# Recognizing a mixed aromatic and polar surface on a PadR regulator

A surface that mixes aromatic rings, prolines and charged groups makes competing demands on a binder. Its nonpolar patches need shelter from water, yet any polar group buried along the way needs a new hydrogen-bonding partner. This is the problem posed by the target here, a bacterial PadR N-terminal domain-containing transcription regulator, and the binder is a 94-residue minibinder.

Target sequence: MRISPQTIAVLNALQKSSKGWTHGYELSKVTGLKSGTLYPILVRLHDEGWLEAKWEPSREQGRPPRHLYRITAAGSSESKEILQLGEAKRRTQRLAYER

Starting binder: MDEKIDKAQNLYFEVFKEVLKERVPNFSEEEIDELLEKIKAKLQSEDSSRLGIAPDEAVMTAVENADENAEEILRKAADIVADKLIDEVLKELQ

Predicted complex (target, then binder):
């Protein structure tokens, strides 16, 4: 599967919150992606088993529930591999430039 | 922004009530409220985790577009959830 720059940004945001659950609004804010781009990515990540989703029960009276997202162990492993490949590519390009 | 998201989420459930009234027109207001609460409980189950992504997208889209088309966007998400859950929940009420 080809991983877009936008998908990498979402994976990175999820990875930084790997022990906690994150609101979709927070992911939108951190990545700069609007709902029309963000949510198709979340669906694909969920379908791949890289993302968990749930509704948060309201703990404050009068506030509605919100939907939360968290990277899975599989997603964490895959995102680390993707980020390492990107770093290796950039390092190789820099060395070629210095020649 | 929390206040706008909360308002959109509340509007989603009000729109959901309208969808339910159309699908079970013989239900009283109290029966519709009970049906909605049971559907909310199903959405919190692990088996329905993917199903909740569409309502969340609709809420965020409604916030991003301000007031334009909010109810239409939210209704489409409500229809998706109703299609999946309404028959199961109706059995539980009987």
């Amino acid at each position: 599967m080809r991983i877009s720059p936008q998908t990498i940004a979402v994976l990175n945001a999820l990875q930084k919150s790997s022990k906690g659950w994150t609101h979709g609004y927070e992911l939108s804010k951190v990545t700069g992606l609007k709902s029309g781009t963000l949510y198709p990515i979340l669906v694909r990540l969920h379908d791949e088993g890289w993302l968990e989703a749930k509704w948060e029960p309201s703990r404050e009276q009068g506030r509605p529930p919100r939907h939360l997202y968290r990277i899975t162990a599989a997603g964490s492993s895959e995102s680390k591999e993707i980020l390492q490949l990107g770093e290796a590519k950039r390092r190789t390009q820099r060395l070629a430039y210095e020649r | 922004m929390d206040e706008k998201i909360d308002k959109a989420q509340n509007l989603y459930f009000e729109v959901f009530k309208e969808v339910l009234k159309e699908r079970v027109p013989n239900f009283s207001e109290e029966e519709i409220d009970e049906l909605l609460e049971k559907i909310k409980a199903k959405l919190q189950s692990e088996d329905s985790s993917r199903l909740g992504i569409a309502p969340d997208e609709a809420v965020m889209t409604a916030v991003e577009n301000a007031d334009e088309n909010a109810e239409e966007i939210l209704r489409k998400a409500a229809d998706i959830v109703a299609d999946k859950l309404i028959d199961e929940v109706l059995k539980e009420l009987q």

All structures and binding effects described here come from computation, not experiment. Each trial is compared with the baseline, the best design up to that point.

## 1. N10M

The binder's N10, in helix 1, rests against the target's loop residue P64. With methionine there, predicted affinity is essentially unchanged, and the baseline stays. M10 keeps the proline contact, while the binder's L43 loses touch with target W55. A more hydrophobic side chain apparently adds little here.

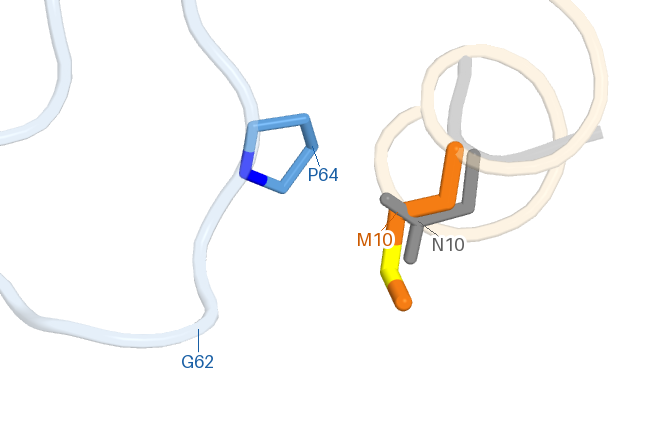
N10M near target G62 and P64, with the old side chain in gray, the new one in orange and target residues in blue. These views use one predicted model apiece and draw its polar contacts as dashes; the discussion ignores those that don't recur across predictions.

## 2. S49A

In binder helix 3, S49 hydrogen-bonds to target H46 and touches target A53. Removing its hydroxyl leaves the modelled interface about as good as before, so serine remains. Alanine keeps only the A53 contact, which suggests that the hydrogen bond is dispensable.

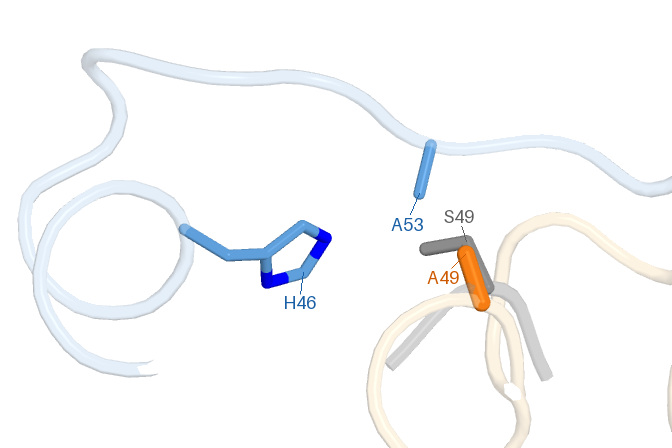
S49A with target H46 and A53.

## 3. D2Q and Q9L

The binder's D2 forms a salt bridge and a backbone hydrogen bond with target R66, while its Q9 lies against target P64. Predicted affinity falls sharply when both are replaced, and the pair is discarded. No reliable bound structure emerges. Losing the charge or the amide could be responsible, but this trial cannot separate them.

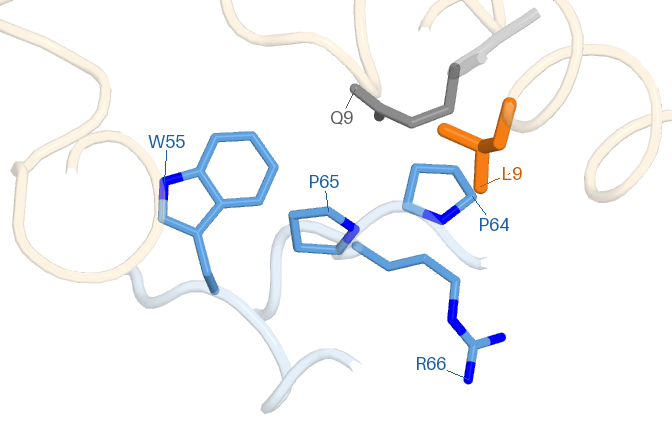
Q9L with target W55, P64, P65 and R66.

## 4. Q9R

The binder's Q9, beside target P64, now changes alone. Arginine is predicted to weaken binding greatly and is not kept. The complex cannot be modelled with confidence, but a larger, positive side chain plausibly fits poorly beside a target loop already carrying R63 and R66.

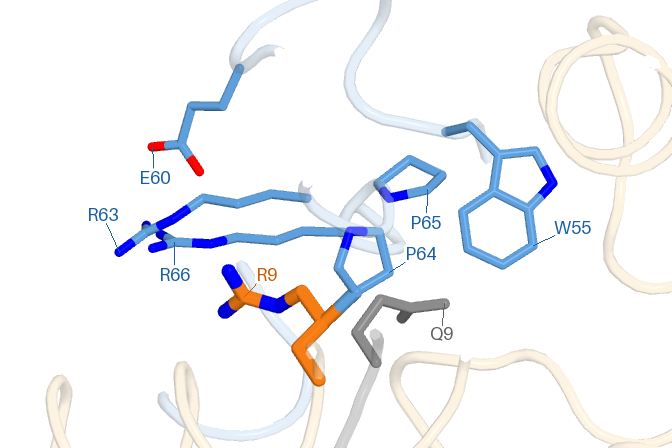
Q9R with target W55, R63, P64, P65 and R66.

## 5. G52K and M60E

In binder helix 3, G52 grazes target H67, and M60 lies against target Y25 and Y39. The modelled interface deteriorates severely, so the baseline holds. With no dependable pose to inspect, crowding by lysine and burial of glutamate's charge are both possible explanations.

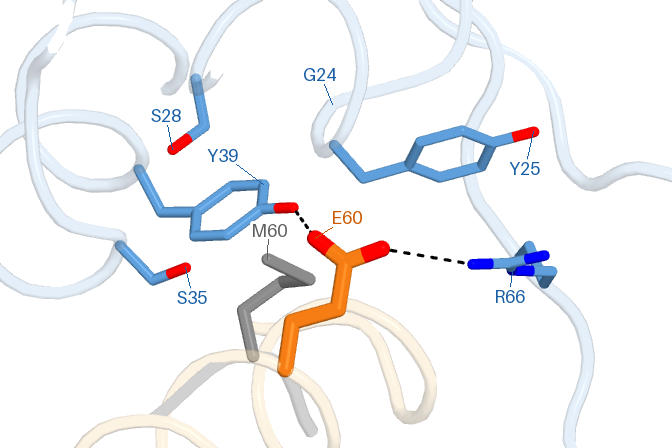
M60E with target Y25, S28, S35 and Y39.

## 6. D56F

The binder's D56 hydrogen-bonds to target Y39 and Y69, and nestles against both residues and H67. Phenylalanine is predicted to diminish binding drastically and is rejected. Its placement is uncertain. Although the surroundings are aromatic, they probably call for a compact acceptor for the tyrosine hydroxyls, which a bulky phenyl ring cannot supply.

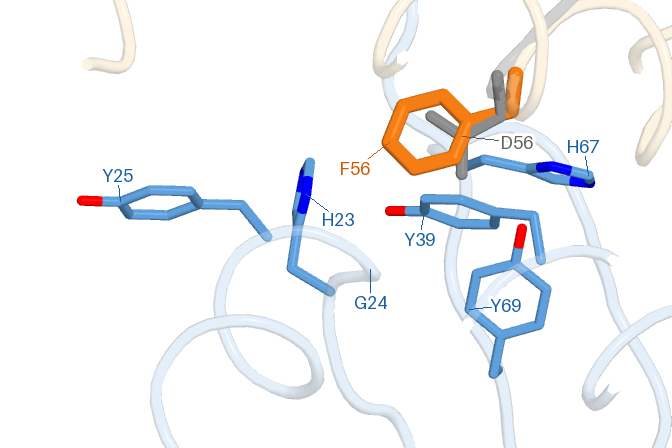
D56F with target Y25, Y39, H67 and Y69.

## 7. N10E

Glutamate replaces the binder's N10, the neighbor of target P64. Predicted affinity holds roughly steady, and asparagine stays. E10 only brushes target G62 and P64. Since methionine is also tolerated, this position probably contributes little specificity.

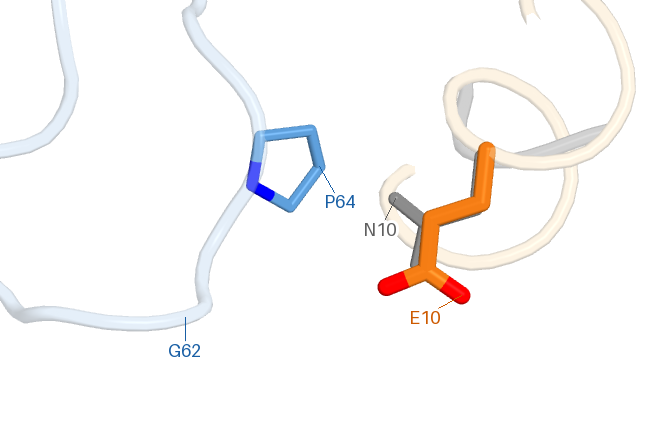
N10E with target G62 and P64.

## 8. E57A

The binder's E57, in helix 3, leans on target Y39. Trimming it to alanine makes no clear difference to predicted binding, and the baseline is retained. A57 still touches the tyrosine, so the carboxylate seems unnecessary for that contact.

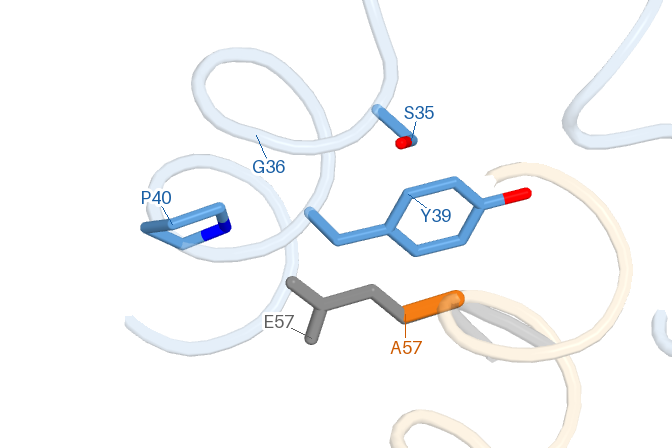
E57A with target S35, G36, Y39 and P40.

## 9. M60Q

This mutation changes only the binder's M60, which contacts target Y25 and Y39. Predicted affinity drops steeply, and methionine is kept. The variant has no trustworthy pose. Glutamine is similar in size, so polarity is the likelier cause: a flexible thioether suits aromatic rings, whereas an amide is costly to strip of water.

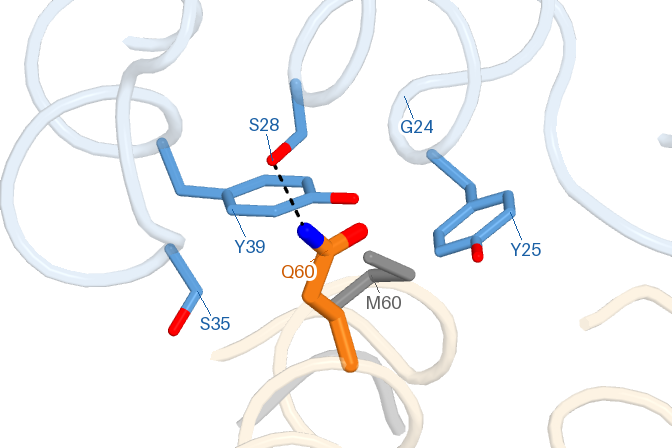
M60Q with target Y25, S28, S35 and Y39.

## 10. Q44M and G52A

The binder's Q44, in helix 2, touches target W55, while G52 is only in glancing contact with target H67. Together the mutations are predicted to strengthen binding, and both enter the baseline. M44 meets target W55 and P65, and A52 settles against target W55 and H67. Fuller nonpolar coverage of the tryptophan likely helps, and alanine may also steady the helix. Neither mutation is tested alone, so the gain belongs to the pair.

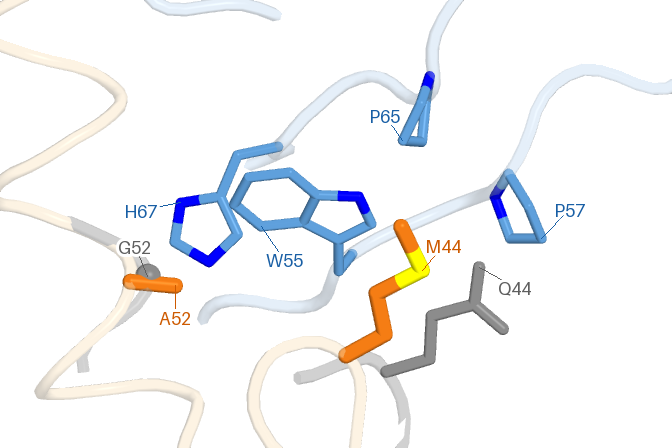
Q44M and G52A with target W55, P57, P65 and H67.

## 11. E64S

The binder's E64, in helix 3, lies along target K34 and S35 and hydrogen-bonds to the side chain and backbone of S35. Serine is predicted to weaken binding severely and is set aside. No convincing complex is obtained, but serine is probably too short to reach these partners.

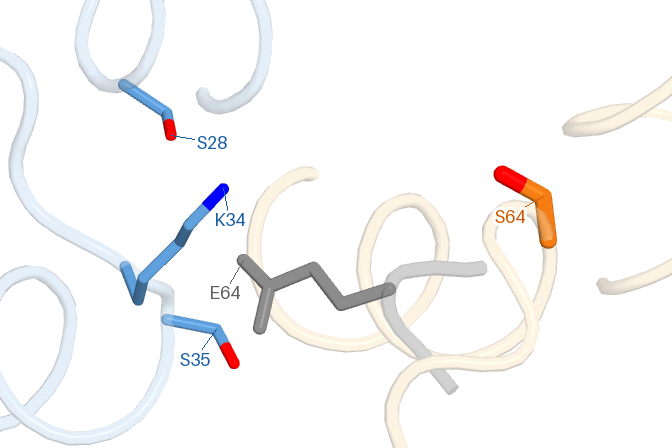
E64S laid onto the baseline's pose, with target S28, K34 and S35.

## 12. S49E and E57S

The binder's S49 contacts target H46 and A53, and its E57 contacts target Y39. The modelled interface neither clearly improves nor deteriorates, so neither mutation is adopted. E49 keeps a hydrogen bond to H46, adds one to the A53 backbone, and touches target H46, E52 and A53. S57 still meets Y39. The added contacts bring no evident net gain, perhaps because desolvating glutamate offsets them.

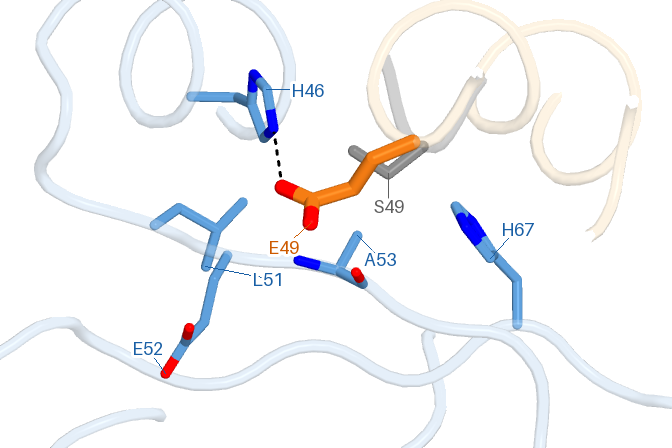
S49E with target H46, E52 and A53.

## 13. E64L

Leucine replaces the binder's E64, the partner of target K34 and S35. Predicted affinity falls, and glutamate stays. L64 loses those contacts and merely skims target S28. Nonpolar bulk seems unable to stand in for a hydrogen-bond acceptor here.

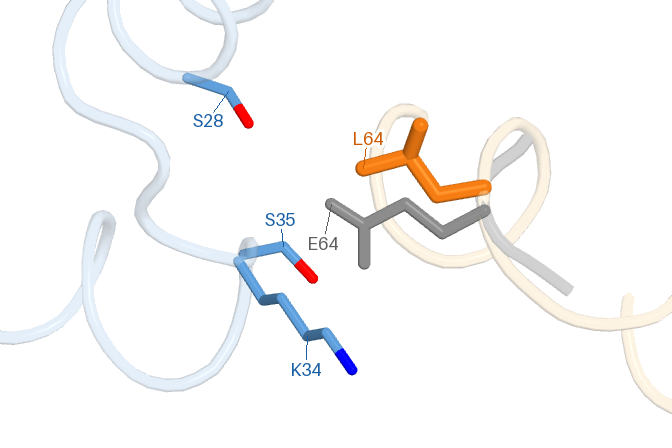
E64L with target S28, K34 and S35.

## 14. E64D and D87E

The binder's E64, which engages target K34 and S35, is shortened by a methylene, while its D87, in helix 4 and without steady target contact, is lengthened by one. The modelled interface deteriorates markedly, and the baseline stands. D64 preserves the hydrogen bonds to S35 but loses the snug fit against K34 and S35. E87 stays clear of the target, and binder Q9 gains a hydrogen bond to the backbone of target P65. Reduced reach at position 64 would fit the serine and leucine results, although an effect of D87E cannot be excluded.

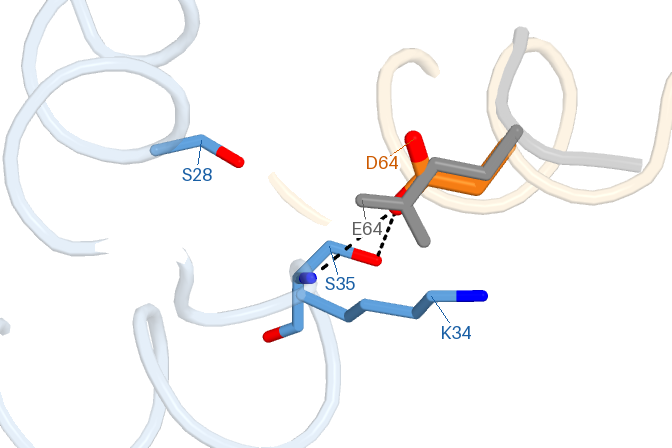
E64D with target S28, K34 and S35.

## 15. E57Q

The binder's E57, against target Y39, exchanges its carboxylate for an amide. This is predicted to boost binding, and Q57 joins the baseline. It touches the same tyrosine, so the contacts do not explain the gain. Neutrality alone seems insufficient, since neither alanine nor serine (paired with S49E) helped earlier baselines. Keeping the length while shedding the charge may be what counts.

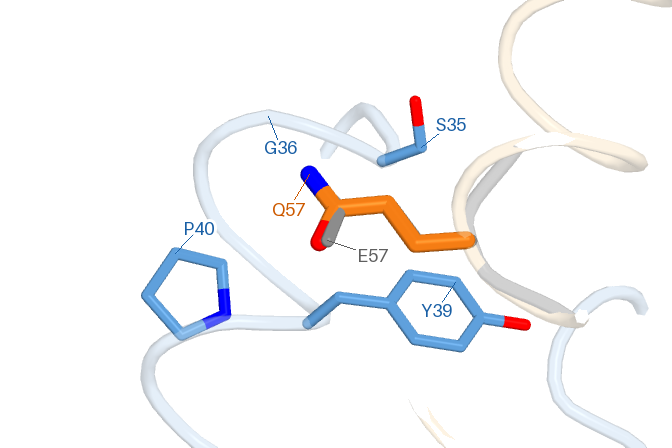
E57Q with target S35, G36, Y39 and P40.

## 16. S48N

The binder's S48 sits in a loop and makes no lasting contact with the target. Asparagine leaves predicted affinity about level and is not carried forward. N48 likewise finds no partner. Elsewhere, binder D6 loses a salt bridge to target R59, apparently at little cost.

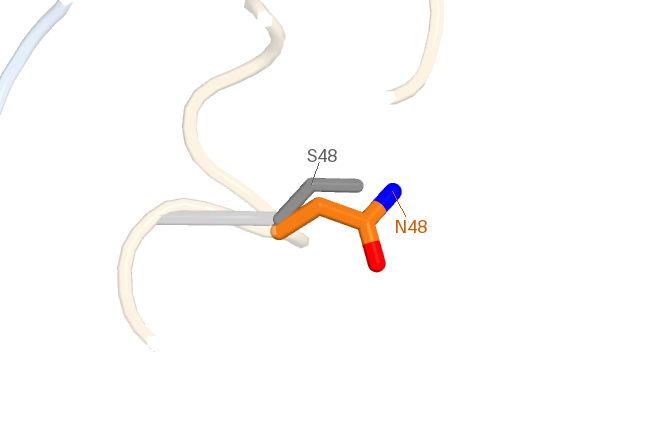
S48N, with no target residue near enough to be drawn.

## What the predictions favor

The best design carries Q44M, G52A and E57Q. It has a confidently modelled interface and higher predicted affinity than the starting binder.

Final binder: MDEKIDKAQNLYFEVFKEVLKERVPNFSEEEIDELLEKIKAKLMSEDSSRLAIAPDQAVMTAVENADENAEEILRKAADIVADKLIDEVLKELQ

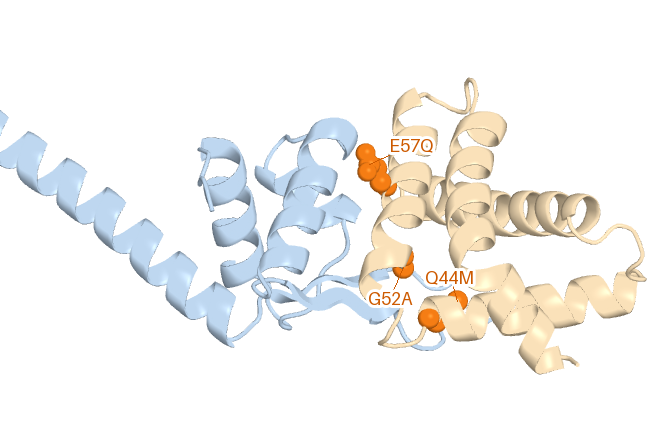
The final complex, with the target in pale blue, the binder in pale orange and the side chains that differ from the start as orange spheres.

The predictions favor a binder whose helix 3 matches each part of the site separately. Position 56 suits a compact acceptor for target Y39 and Y69, position 60 a flexible nonpolar chain against target Y25 and Y39, and position 64 a full-length glutamate reaching target K34 and S35. Glutamine is preferred at binder position 57, and methionine at 44 together with alanine at 52 covers target W55.

In binder helix 1, D2 and D6 complement the target's arginine-rich loop, though neither is tested alone, and Q9 is best retained. Binder positions 10, 48 and 49 tolerate the substitutions tried. The changes to avoid are arginine at 9, a bulky ring at 56, a polar replacement at 60, and a shorter or nonpolar side chain at 64.